# A minibinder against phosphoenolpyruvate guanylyltransferase

An exposed leucine on a short helix marks this site on phosphoenolpyruvate guanylyltransferase from Rubrobacter xylanophilus. Beside it lie a loop, a strand edge and several arginines.

Target sequence: MSVFAVVPVKELRGAKSRLGAVLDPVGRAGLTLHMLRRVVPALRGAGLRRVLVVSPDPAVLEEARLLGAAGLRQEGFGLNAALEEGRRRALEEGAGALLALPADLPLIEPADVAALLEVAGEGPCAVISPDDARSGTNALLLRPPGALPFSFGPGSFGVHLQAALRRGVRVRVCERPNVAFDLDSPEDLARLEASGGVQYRPRRA

Starting minibinder, 69 residues: MSKGEREASIKEVYKLAAKAVKASGLKPLSAADAFKKIAIEKYGLTETEAQRATYDYILYLNEEIIEKQ

Folding the sequences together gives this model.
Amino acid sequence: MSVFAVVPVKELRGAKSRLGAVLDPVGRAGLTLHMLRRVVPALRGAGLRRVLVVSPDPAVLEEARLLGAAGLRQEGFGLNAALEEGRRRALEEGAGALLALPADLPLIEPADVAALLEVAGEGPCAVISPDDARSGTNALLLRPPGALPFSFGPGSFGVHLQAALRRGVRVRVCERPNVAFDLDSPEDLARLEASGGVQYRPRRA
Amino acid sequence: MSKGEREASIKEVYKLAAKAVKASGLKPLSAADAFKKIAIEKYGLTETEAQRATYDYILYLNEEIIEKQ
């Protein structure tokens, strides 16, 4: 069964705005591309041959191509629109399953992606990977690709759980530390730097 | 109460609320809503504690539904 990964990425100019206190716009763009350079290889290293990066930003789409992914220019507004456009393309190309995975997971490794695939087991399912607080959704594996509507955002862990219950779709939860860590705040950046990751030049306050 | 003692108490509340809701015969989403209400109103869980327990109850309900299909 063909599994497509769909990776939504915001326009670089507006990316990671909450980091504006510690990184200038060039630094925030670089961080976003750095995370994409972690996420796409992790997906491919787990054996996913079909990775689709969805973004309104041509620089992101070019980087996706250089990493061996396909690029899809996003036309709709927001994260869920990008995911729906990616889902539509994946279905047109014969996807049997879809892995929705935002790009802001800087610690993700191929083994984490493999664990998501393993937890799915056989047959129709949804596998949800939340953040540490079980507030949002940091990865969502759907088999078939249309099993649930996309409702990514604050509180989405509960929304996706309730959608699975309402629709009678088998749901599993996969909680791996590297997937639970999404980079959004200055505190997250400090944690990443302390873990031996890339040192980013802070914007002095 | 220690953190461990609070967690044990929450597990006990889960069992009691799940038993009460199972006896009610409610449809799954209504059962999840009733579970949360009981956990807060009858057993005094905080909103956050009840929400996390409710997620576990939804996972339980989902498994039961799938096994009946």

All structures and binding outcomes here were computed, and none was measured.

At the start, binder helix 3 made most of the contacts, while binder P28 and L29 helped cover that leucine, target L165. Each round edited the best design so far, the parent, and only improvements were carried forward.

## Helix 3 and the flanking arginines

Round 1 made R52K/Y55N/I65Q in helix 3. R52 had hydrogen-bonded to the target's A133 backbone, Y55 had covered target F157, G158 and L161, and I65 had grazed target L165. Basically, the edits pushed predicted binding upward, and this variant became the parent. K52 lost the hydrogen bond, N55 still met F157 and L161, and Q65 bonded to the L165 backbone. That new amide bond may have helped, though no edit was isolated.

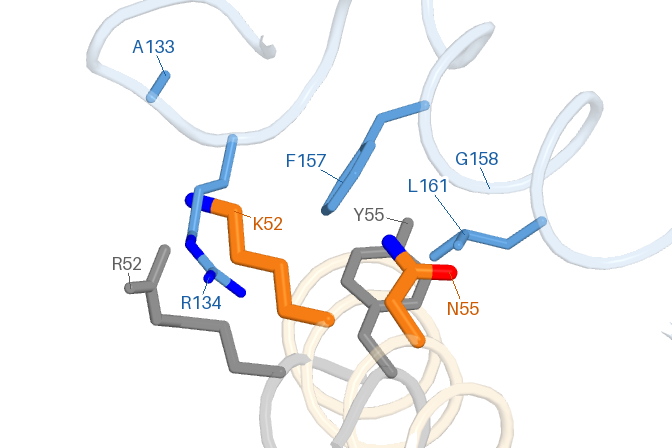
Y55N and R52K near target A133, F157 and L161, with old side chains gray, new ones orange and target residues blue. Throughout, dashed lines are the polar contacts of just the one model drawn; some don't hold up in repeat predictions, and the text doesn't count them.

Round 2 tried E47P/I66E in the same helix. E47 had no lasting target contact, and I66 had leaned on target R170. The predicted consequence was greatly weakened binding. E66 gained a salt bridge to target R172, but the Q65 backbone bond and a bridge from binder E63 to target R170 disappeared. Proline may have disturbed the helix, or glutamate may have shifted the fit.

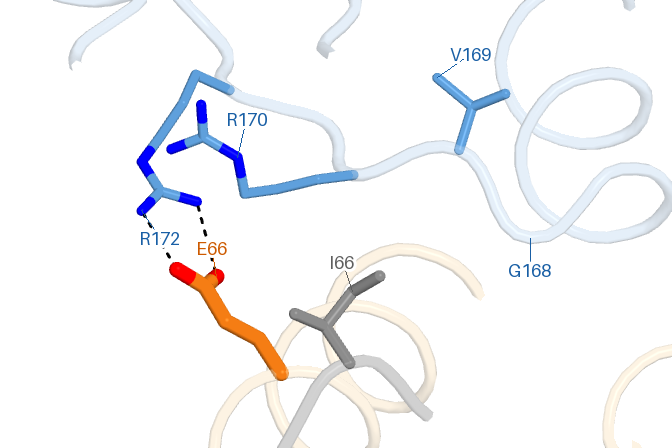
I66E beside target R170 and R172.

Round 3, D56Q/E63Q, neutralized the helix 3 acids paired with target R134 and R170, respectively. In the computed ranking, it roughly matched the parent. Both salt bridges went, while binder Q63, K52 and Q69 found the target backbone at V171, A133 and G168. Either those hydrogen bonds compensated or the bridges had contributed little.

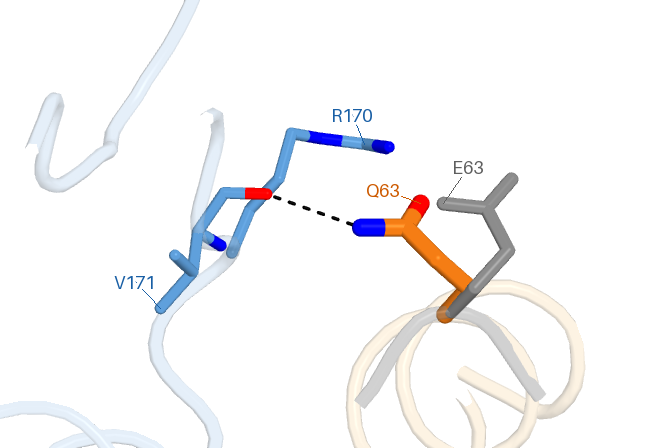
E63Q beside target R170 and V171.

## Around the target helix

Round 4 paired L29S in helix 2 with Q65M. L29 had rested against target L165 and R166, and Q65 had bonded to the L165 backbone. The predicted binding call was a loss. S29 kept only R166, and M65 settled on target G168. Less nonpolar cover on L165 and the missing hydrogen bond were both plausible costs.

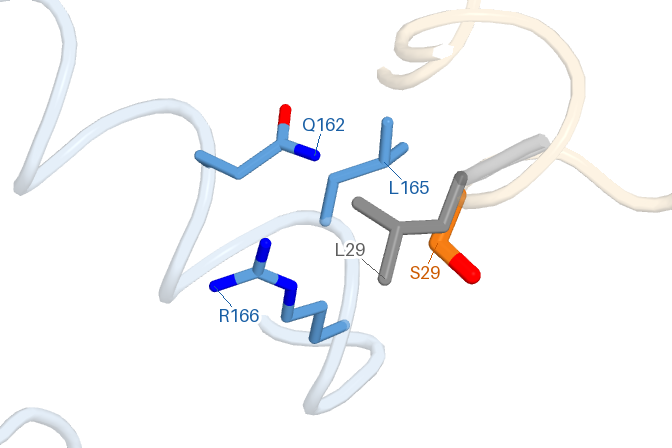
L29S near target Q162, L165 and R166.

Round 5 made I58M/N62L in helix 3. I58 had touched target L161, Q162 and L165, while N62 had hydrogen-bonded to the backbone of target V169 and V171. The modelled variant looked like a slightly worse binder than the parent. M58 also reached target G158, and L62 lay against target A164, L165 and V171, but both salt bridges were lost. Extra packing may have partly offset the hydrogen bonds that a leucine side chain cannot make.

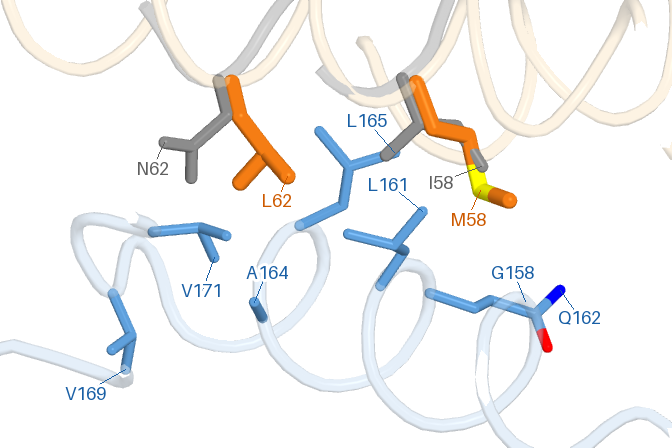
N62L and I58M among target L161, L165, V169 and V171.

Round 6 tried P28G/L59I. P28, in a binder loop, had sat on target L165, and L59, in helix 3, on target L161, V171 and V173. The variant was predicted to bind slightly more strongly and became the parent. G28 only brushed L165, I59 kept L161 and V173, and binder L29 reached target Q162, while the E63 bridge went. A more flexible loop may have let helix 2 settle, but the contacts offered no clear explanation.

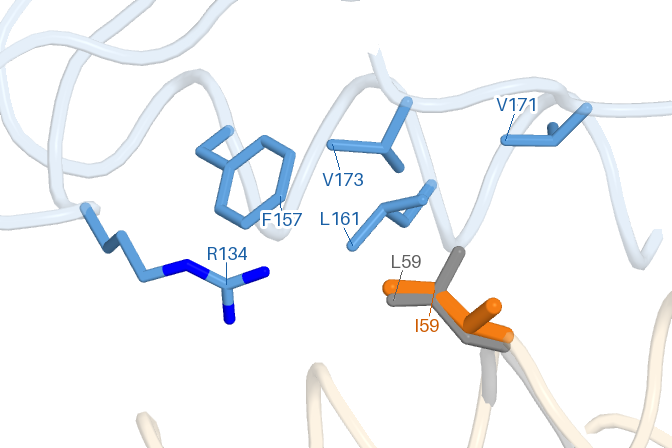
L59I facing target L161, V171 and V173.

## The rim of the interface

Round 7 made I10K/I66M. I10, in helix 1, had no regular target partner, and I66 had lain along target R170. Basically, predicted binding stayed about where it was, so the parent stood. M66 spread onto target G168 and V169 as well, suggesting that extra coverage of this loop was worth little.

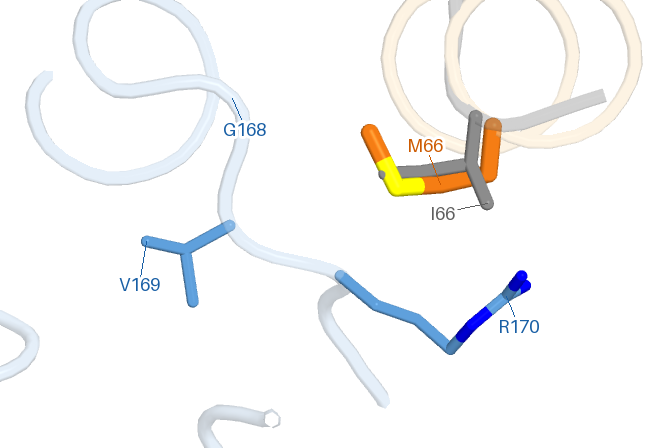
I66M along target G168, V169 and R170.

Round 8 tried G28I/K52M. In this parent, G28 had skimmed target L165 and K52 had bonded to the target's A133 backbone. The computed consequence was slightly weakened binding. I28 restored contact with L165, but binder L29 left target Q162 and M52 lacked the hydrogen bond. Bulk in the loop may have nudged its neighbor, although the lost lysine could equally have mattered.

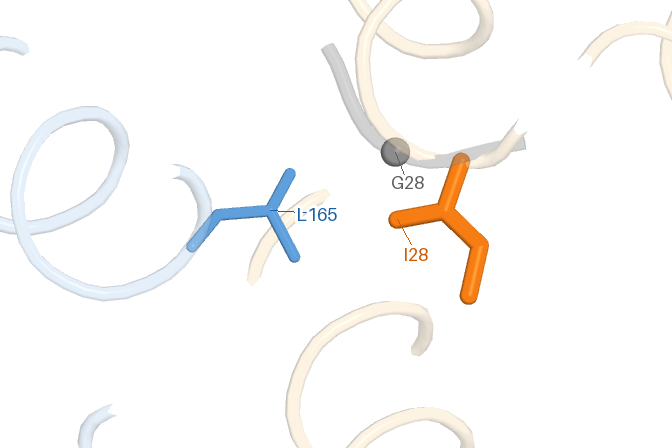
G28I next to target L165.

## The strand edge and the middle of helix 3

Round 9 made N55Q/D56W/N62Y. On the target, N55 had touched F157 and L161, D56 had paired with R134, and N62 had held the V169 and V171 backbone. This set fell far below the parent in the predictions. The binder could not be placed reliably, so no new contacts could be read. Tyrosine may have been too large for the asparagine's space, but three edits shared the result.

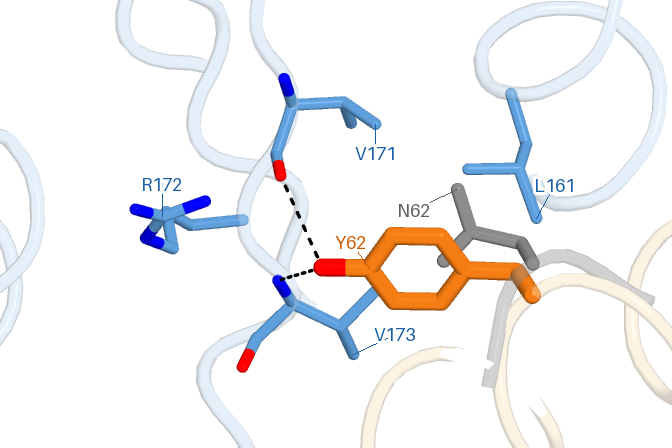
N62Y near target L161, V171 and V173, with the old binder laid onto the new pose.

Round 10 tried E41K/N62L. E41, in helix 2, had no persistent target contact, while N62 had made its usual backbone bonds. The computed call was a large loss. L62 again met target A164, L165 and V171 without those bonds, a likely cost. The contacts did not explain the steeper fall than in round 5, where both the companion edit and the parent differed.

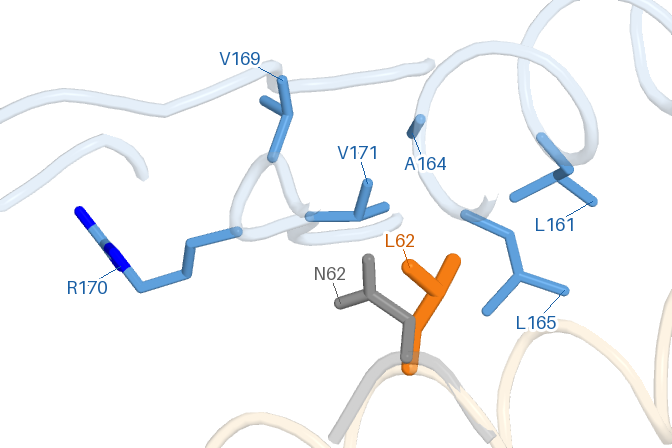
N62L among target A164, L165, V169 and V171.

Round 11 made L16K/I58L. L16, in helix 1, had not steadily engaged the target, and I58 had met target L161, Q162 and L165. The modelled variant looked like a slightly better binder and became the parent. L58 kept L161 and Q162, and binder Q65 now packed against L165. Leucine's helical preference may have helped, as might lysine away from the interface.

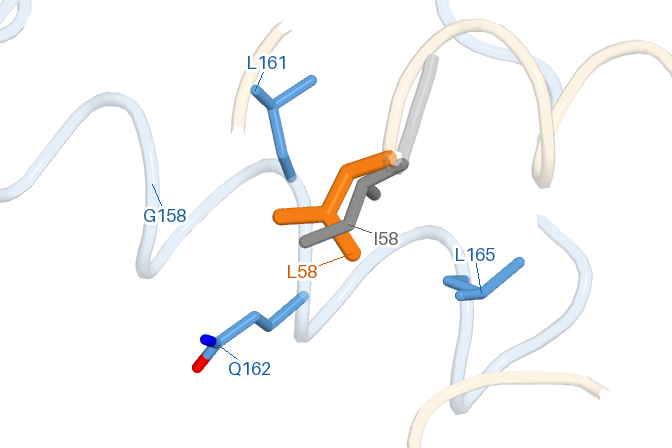
I58L facing target L161, Q162 and L165.

## The R134 loop and the neighboring strand

Round 12 tried K52F/D56W. K52 had hardly reached target A133, and D56 had formed the salt bridge to target R134. The variant was expected to bind less strongly than the parent. Both rings lay against R134, and binder N55 bonded to its backbone. Since round 3 had tolerated losing this bridge, aromatic bulk at a polar edge seemed a likelier problem than lost charge alone.

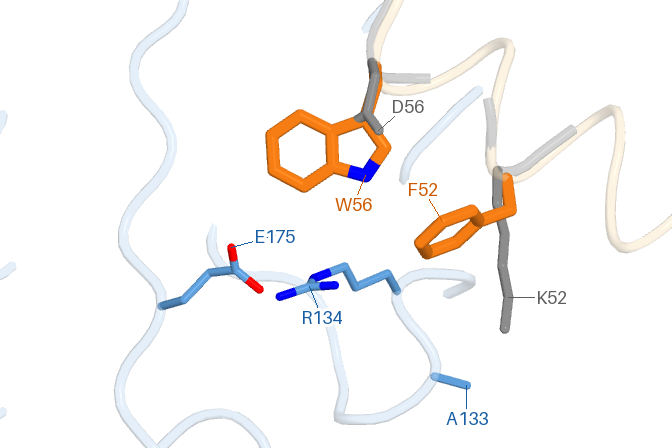
D56W and K52F near target A133, R134 and E175.

Round 13, N55V/N62R, replaced the asparagine on target F157 and L161 and the one bonded to target V169 and V171. Basically, this pushed predicted binding sharply downward. No trustworthy arrangement of the complex emerged. A long, positive side chain near target R170 may have fitted poorly, and valine tends to destabilize helices.

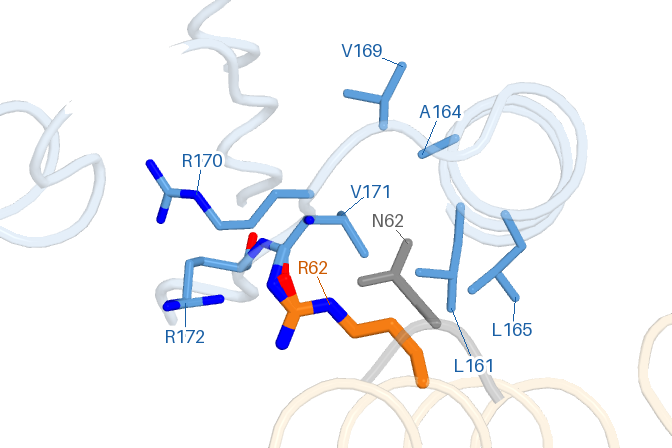
N62R near target V169, R170 and V171.

Round 14 made L29S/K52L/I59W. On the target, L29 had covered Q162, L165 and R166, K52 had grazed A133, and I59 had sat on L161 and V173. The predicted consequence was much weaker binding. S29 hydrogen-bonded to Q162 and R166 but left L165, and L52 met target S135. W59 spanned target R134, F157, V173 and E175, while binder N62 lost its bond to target V169. Tryptophan may have levered helix 3 out of position, compounding the uncovering of L165.

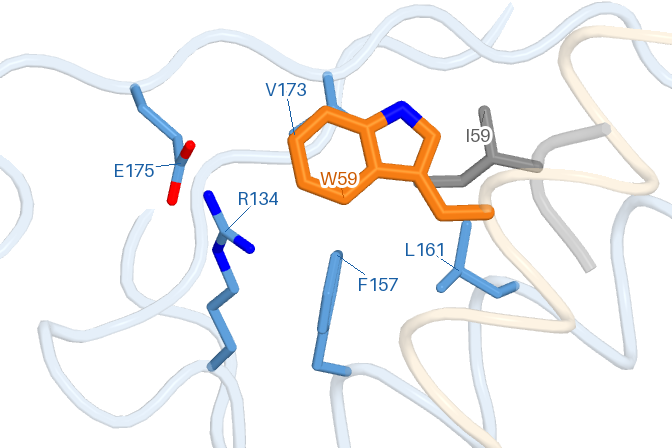
I59W among target R134, F157, V173 and E175.

## The whole interface

The best design came from round 11 and carried L16K/P28G/R52K/Y55N/I58L/L59I/I65Q. It was predicted to bind far better than the start, with a confidently modelled interface.

Final sequence: MSKGEREASIKEVYKKAAKAVKASGLKGLSAADAFKKIAIEKYGLTETEAQKATNDYLIYLNEEQIEKQ

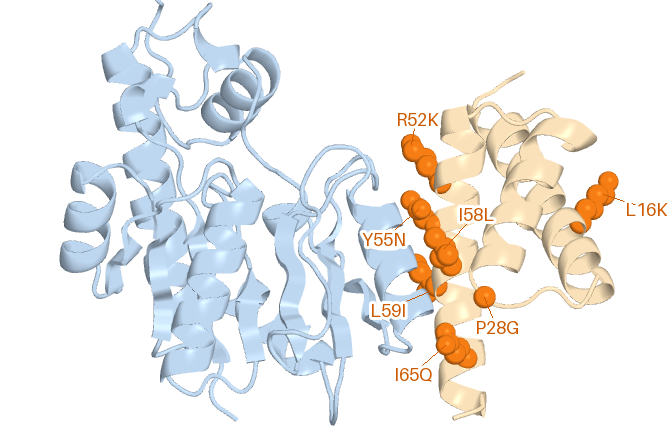
The final complex, with the target pale blue, the binder pale orange and side chains that differ from the start as orange spheres.

The predictions favored medium-sized aliphatic side chains over target L161, L165 and V173, supplied by binder L29, L58, I59 and the unvaried L61. They also favored amides that reach the target backbone: glutamine at binder position 65 and especially asparagine at 62. Every variant lacking N62 ranked lower, though each carried other edits. Binder N55 against target F157, D56 opposite target R134 and a nonpolar residue at 66 along target R170 completed the interface, with the salt bridge apparently replaceable.

The predictions disfavored variants with large aromatics at binder positions 52, 56, 59 or 62, serine at 29, or proline at 47 combined with glutamate at 66. Added contacts did not rescue designs that gave up the N62 backbone bonds or the L29 cover on target L165.